Q: A lone tyrosine sits among arginines and leucines on a helical face of Ribonuclease P from a Candidatus Diapherotrites archaeon. What suits a 79-residue minibinder to that face?

The target, possibly a single domain, is: MNGGRKDLVQGIAEKRIRILFKLAEEFSSKNAERSRQYIELALRIASRNKAKMPKELKAKYCKKCKSFLSEKNSSLEKKGELAVLKCKECGFERKMGL

The starting binder is: DRDDDDDIDSELDTKIISILRSLAKEILKEIKQLKKEFSSDGGDGDDSDTDDDEQELGTLTIDIKDLLNLLVDIEEEAA

Folding the sequences together gives this model.
Amino acid sequence: MNGGRKDLVQGIAEKRIRILFKLAEEFSSKNAERSRQYIELALRIASRNKAKMPKELKAKYCKKCKSFLSEKNSSLEKKGELAVLKCKECGFERKMGL
Amino acid sequence: DRDDDDDIDSELDTKIISILRSLAKEILKEIKQLKKEFSSDGGDGDDSDTDDDEQELGTLTIDIKDLLNLLVDIEEEAA
């Protein structure tokens, strides 16, 4: 993870991911389809650059329907060292570490 | 600072446009920085070249293209 070039690439990718999630949040009540597009792009950026999705953002989207998730349309249930994130839009459940 | 002839009067639209303009400025700045970082080669001549750097730049360049297309689409719709 050292070296200026790799740090620069991953830092740029993370910044772009965070901005896209801000856009997805702003559009989530206004245009859900556009909100999903921003989340899909952020995921593509993370995959292309081998950048980890910031942990707090992992709970803000559904892996199946790509909807932006808030406390109103999702639930997070802790099971020991794992959390189960349930999307109320499509019913998909995802296990994630705490 | 307020030089817009189109007058977009939505509070939400104004916030979204501000976020998008900030993203565009960051992308342009980052493209310039990436060109400097990956093409400045005549400095010391003492570099331990790595093949991974070219792959990393290529993937980030593809992301820039996708981001610019997204920004153009949104900016045209807002104008």

A: Its two helices lie against that face, and it serves as the first working design. All structures and outcomes here come from computation, not experiment.

Q: Would a variant with binder edits Asp13 to Glu, Leu23 to Gln and Asp52 to Ser bind better or worse?

A: Worse, by prediction. Asp13 originally forms a salt bridge with target Lys30, Leu23 rests on target Ile19, and Asp52 has no lasting partner. Glutamine may suit that greasy contact poorly, but the variant cannot be placed reliably, so the cause is uncertain.

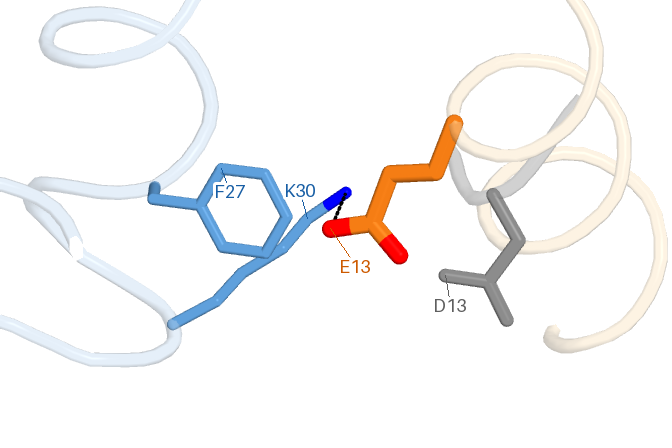
Asp13 to Glu near target Phe27 and Lys30, with the old side chain gray, the new one orange and target residues blue. Here and below, any dashes link polar atoms that lie close in one sampled model; the discussion ignores those that don't recur across predictions.

Q: Is it true, as a colleague thinks, that Leu34 to Asn, Glu37 to Leu and Leu67 to Phe weaken binding?

A: Yes, the prediction agrees. Leu34 and Glu37 originally meet target Leu8, while Leu67 lies against target Arg16 and Leu20. Lost hydrophobic contact or crowding could matter, but there is no dependable new structure to check.

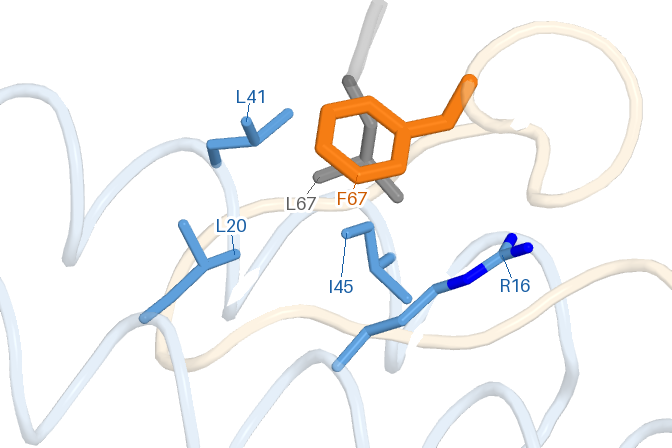
Leu67 to Phe, overlaid on the earlier pose, near target Arg16, Leu20, Leu41 and Ile45.

Q: If the working design acquires Ile16 to Ala and Gly43 to Lys, which way does binding move?

A: Sharply upward, in the model, and both edits carry forward. Ala16 keeps target Phe27 but leaves Glu26, while loop position 43 stays unengaged. Binder Leu12, Ile27 and Glu56 gain target Phe27, Arg16 and Arg5 respectively, as binder Gln33 and Leu34 release target Leu8. The smaller side chain may let the helices resettle, though neither edit is tested alone.

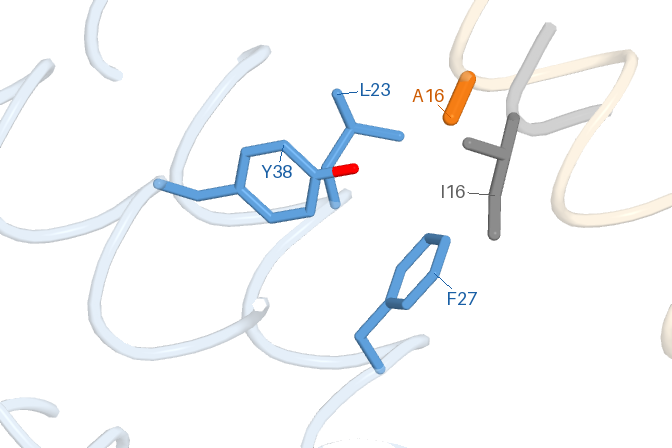
Ile16 to Ala, with the old binder overlaid on the new pose, near target Leu23, Phe27 and Tyr38.

Q: With Ala16 to Ile, Asp52 to Glu and Leu67 to Met, would binding suffer?

A: Yes, predicted binding suffers badly. The working design has Ala16 on target Phe27 and Leu67 on target Leu41; the variant finds no convincing arrangement. This fits a preference for a small residue at 16, but the other edits may contribute.

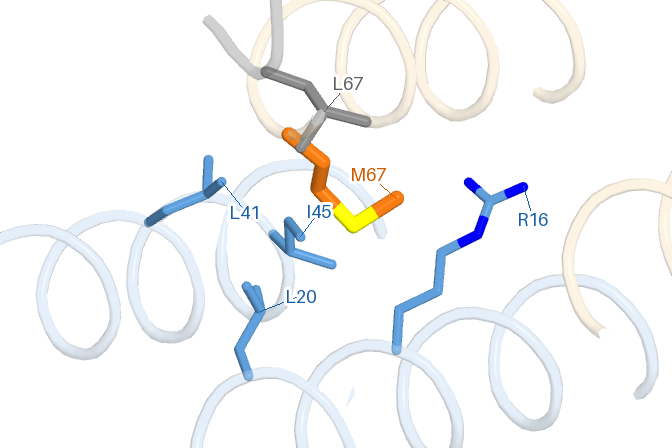
Leu67 to Met near target Arg16, Leu20, Leu41 and Ile45.

Q: Do Lys15 to Tyr and Leu34 to Gln make a weaker or stronger partner?

A: Weaker, the model suggests. Position 15 trades a salt bridge with target Glu26 for contact with target Leu23, while 34 only grazes target Arg5 either way. The lost charge pair is a plausible cause.

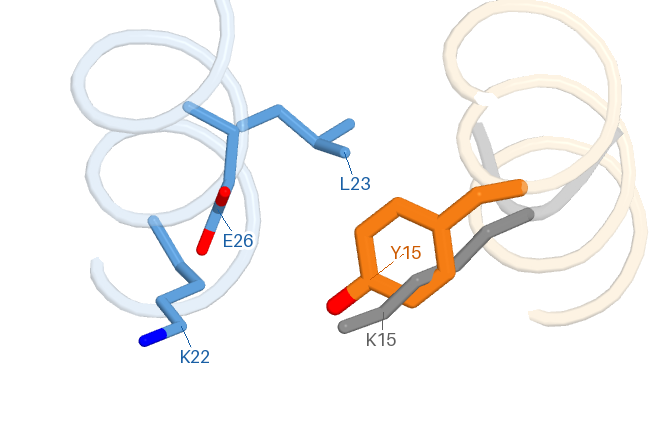
Lys15 to Tyr near target Lys22, Leu23 and Glu26.

Q: In which direction do Leu34 to Glu and Leu67 to Val shift affinity?

A: Downward, by prediction. Glu34 gains a salt bridge with target Arg5, but the shorter Val67 scarcely reaches target Leu41, and binder Leu23 loses target Ile19. The new charge pair apparently cannot repay the lost packing.

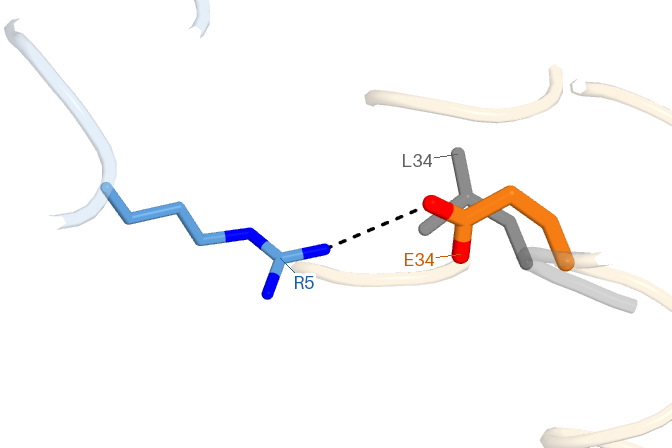
Leu34 to Glu beside target Arg5.

Q: Would the variant with Leu60 to Phe, Asp63 to Ile and Ile74 to Val bind the target better or worse than the working design?

A: Far worse, as computed, with no trustworthy placement. Isoleucine cannot reproduce Asp63's salt bridge to target Arg48 or its hydrogen bond to Asn49. That may be costly, though the variant also shortens Ile74, which meets target Arg34 and Tyr38, and enlarges the lightly engaged Leu60.

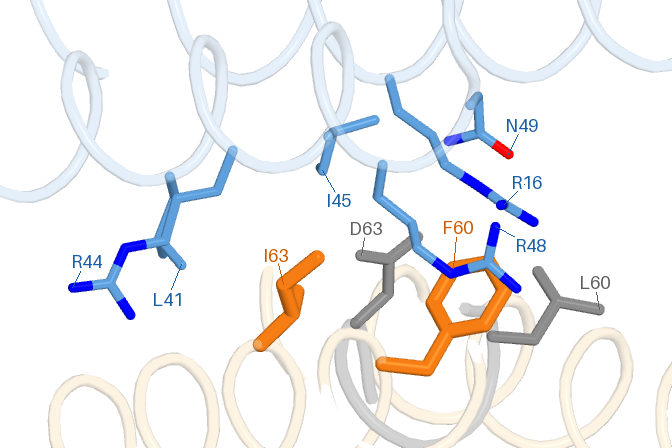
Asp63 to Ile and Leu60 to Phe near target Arg16, Ile45, Arg48 and Asn49.

Q: My colleague expects poorer binding from Leu67 to Ala and Glu77 to Pro. Is that so?

A: Yes, predicted binding is much poorer. Ala67 nearly loses target Leu41, and Pro77 gives up the salt bridge with target Arg34; proline may also disturb the helix. Binder Asp13 picks up that arginine, but contacts with target Ile19 and Arg5 disappear.

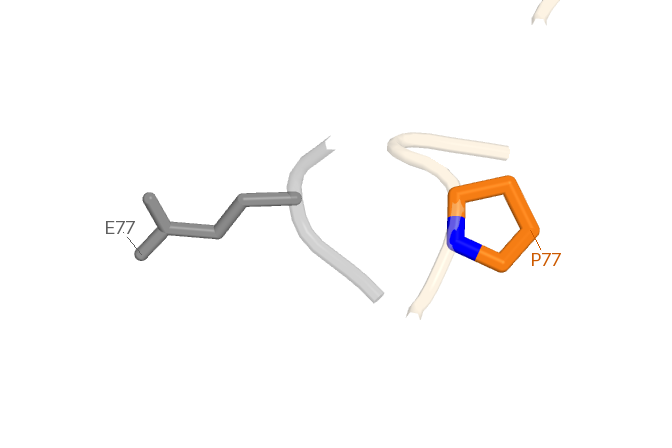
Glu77 to Pro, with the old binder overlaid on the new pose and no target residue near enough to draw.

Q: Suppose the working design takes Asp13 to Ser and Asp52 to Gln. Where does binding go?

A: Upward, the model says, so both edits stay. Position 13 still just brushes target Phe27, Gln52 now skims target Lys6, and binder Asp73 gains a salt bridge with target Arg34. The edited residues' faint contacts do not explain the gain.

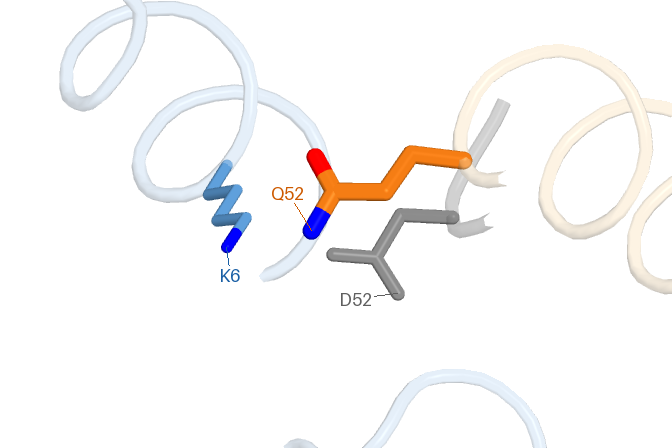
Asp52 to Gln beside target Lys6.

Q: Would binding suffer from Leu12 to Arg and Asp73 to Tyr?

A: Yes, severely in the prediction, which yields no reliable complex. Leu12 normally nestles against target Glu26, Phe27 and Lys30, and Asp73 pairs with target Arg34. A charge at the first position or a bulky ring at the second could each do harm.

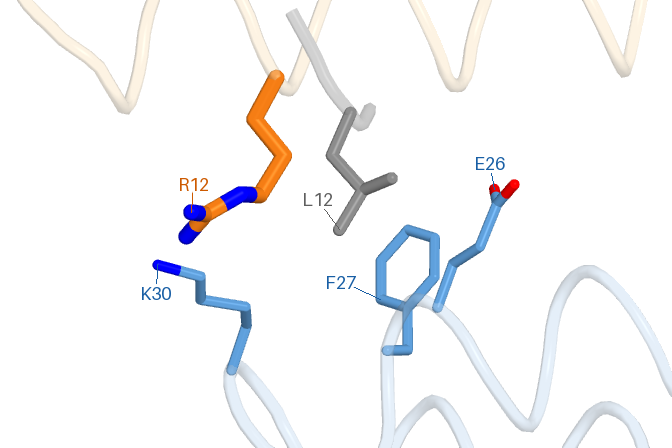
Leu12 to Arg, overlaid on the earlier pose, near target Glu26, Phe27 and Lys30.

Q: Is the variant with Ile62 to Glu and Ile74 to Glu a weaker or stronger partner?

A: Apparently neither; modelled binding is comparable, so the working design stands. Glu62 stays against target Arg48 and adds a backbone hydrogen bond. Glu74 replaces packing against target Arg34 and Tyr38 with a salt bridge and a hydrogen bond, and reaches Phe27. Binder Asp73 loses its bridge to that arginine, perhaps offsetting the gains.

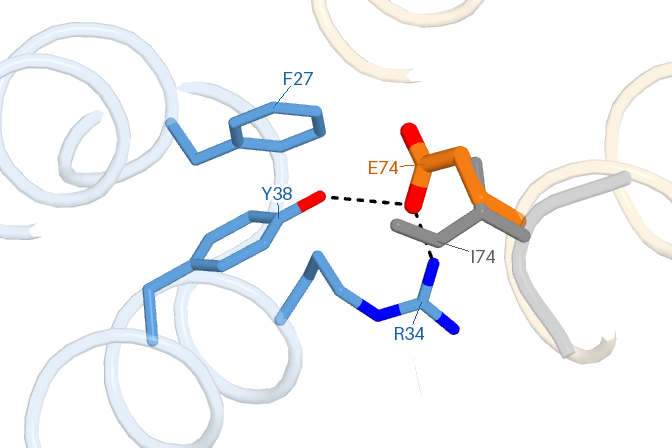
Ile74 to Glu near target Phe27, Arg34 and Tyr38.

Q: Which way do Leu20 to Phe, Glu37 to Gln and Ile62 to Gly shift affinity?

A: Upward, by prediction, and all three are kept. Where binder Leu20 meets only target Leu23, Phe20 also reaches target Leu20, Tyr38 and Leu41. Gly62 swaps packing against target Arg48 for a backbone hydrogen bond, binder Gln37 stays unengaged, and binder Glu26 pairs with target Arg16 as Asp73 loses its bridge. The ring's fuller coverage of a hydrophobic patch is a likely, though unisolated, explanation.

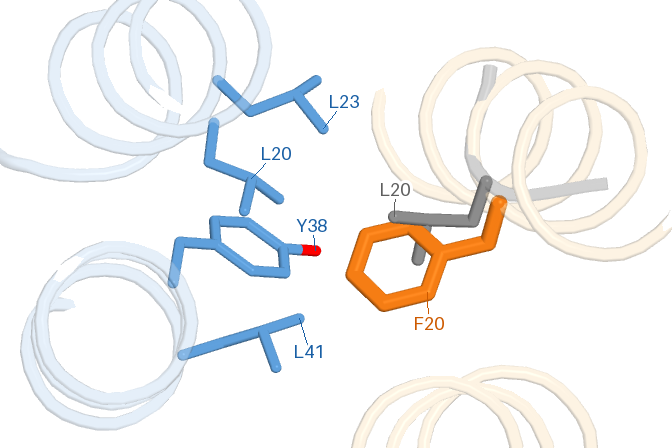
Leu20 to Phe among target Leu20, Leu23, Tyr38 and Leu41.

Q: Would a variant with Glu30 to Gln and Asp73 to Gln bind better or worse?

A: About the same, as computed, and it is not adopted. Position 30's salt bridge with target Arg16 becomes a hydrogen bond, which may suffice with binder Glu26 nearby. Position 73 goes from a backbone hydrogen bond with target Arg34 to glancing contact.

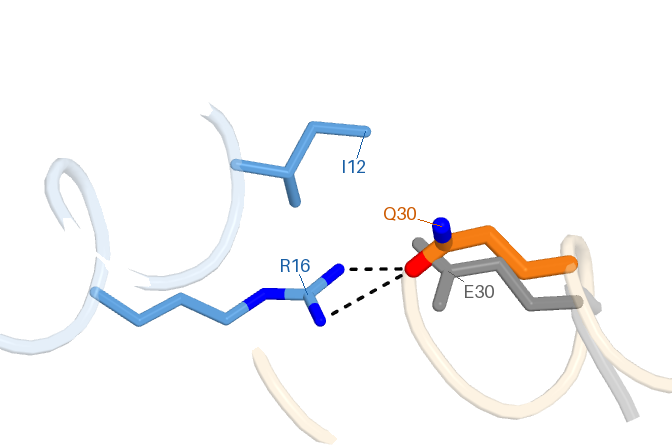
Glu30 to Gln near target Ile12 and Arg16.

Q: Is my colleague right to expect poorer binding from Asp9 to Leu and Asp53 to Ala?

A: No, predicted binding is stronger, and both edits join the working design. Asp9 hardly reaches target Lys30, whereas Leu9 lies against target Phe27, plausibly extending the hydrophobic interface. Position 53 has no steady partner either way, and binder Asp73 regains its bridge to target Arg34.

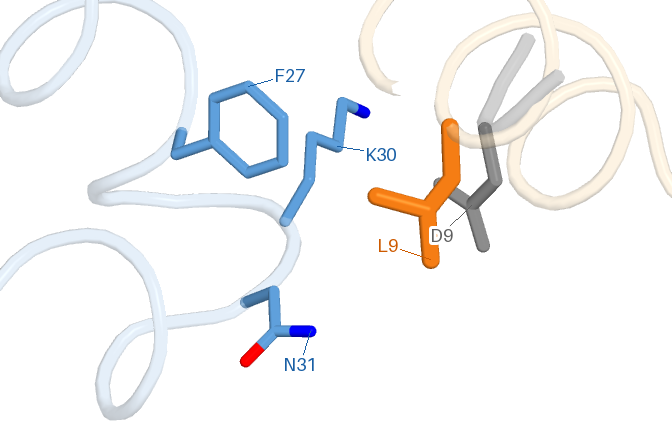
Asp9 to Leu near target Phe27, Lys30 and Asn31.

Q: If the working design acquires Leu67 to Pro, Leu70 to Gly and Ile74 to Val, which way does binding move?

A: Steeply downward in the model, with no credible placement. Beforehand, Leu67 grazes target Leu41, Leu70 covers target Gln37 and Tyr38, and Ile74 meets target Arg34 and Tyr38. Proline and glycine probably destabilize the second helix while stripping away packing surface.

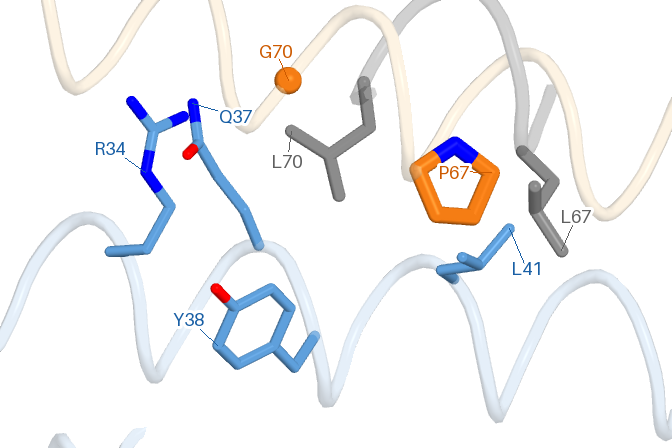
Leu70 to Gly and Leu67 to Pro, overlaid on the earlier pose, near target Arg34, Gln37, Tyr38 and Leu41.

Q: Would binding suffer with Ile27 to Leu, Glu56 to Phe and Leu57 to Val?

A: Yes, a large loss is predicted. Leu27 loosens from target Arg16, Phe56 exchanges a salt bridge with target Arg5 for contact with Val9, and position 57 remains unengaged. New contacts form around target Leu8 and Ile12, but Ala16 loses target Phe27, and Phe20 loses target Tyr38 and Leu41. The binder seems to shift away from its central patch.

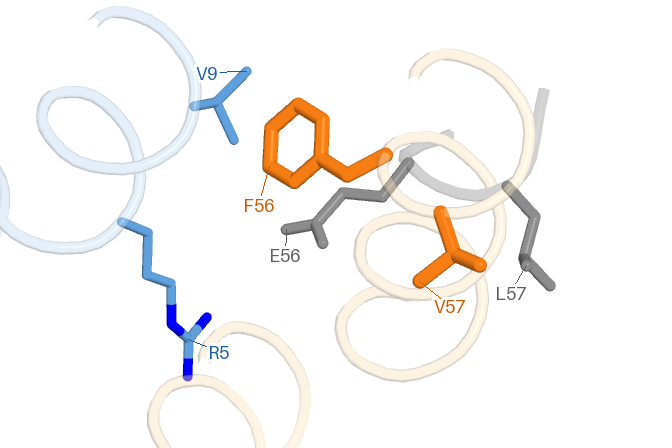
Glu56 to Phe and Leu57 to Val near target Arg5 and Val9.

Q: Which design is best overall?

A: The one combining Asp9 to Leu, Asp13 to Ser, Ile16 to Ala, Leu20 to Phe, Glu37 to Gln, Gly43 to Lys, Asp52 to Gln, Asp53 to Ala and Ile62 to Gly. It is predicted to bind far better than the start, with a confidently modelled interface.

Its sequence is: DRDDDDDILSELSTKAISIFRSLAKEILKEIKQLKKQFSSDGKDGDDSDTDQAEQELGTLTGDIKDLLNLLVDIEEEAA

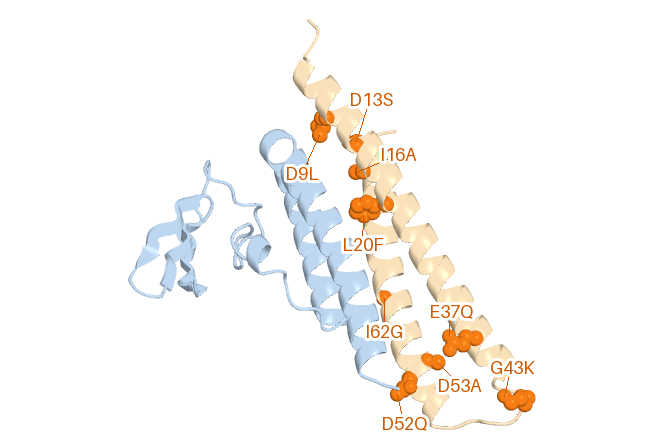
The final complex, with the target pale blue, the binder pale orange and changed side chains as orange spheres.

Q: What does this target want from a binder?

A: The predictions favor a hydrophobic center ringed by complementary charges, though grouped edits leave individual credit uncertain. On the first helix, that means leucines at 9 and 12 and a small Ala16 around target Phe27, an aromatic Phe20 reaching target Tyr38 and its neighboring leucines, and Leu23 against target Ile19. On the second, Leu70 and Ile74 flank target Tyr38, although glutamate appears tolerable at 74.

Around the rim, they favor binder acids facing target arginines: Glu56 for Arg5, Glu26 and Glu30 for Arg16, Asp63 and Asp66 for Arg48, and Asp73 and Glu77 for Arg34. Glutamine seems acceptable at 30 and 73, and binder Lys15 complements target Glu26. They disfavor variants that remove the salt bridges at 15, 56, 63 or 77, put charge at 12, replace Leu67, or introduce proline into the second helix.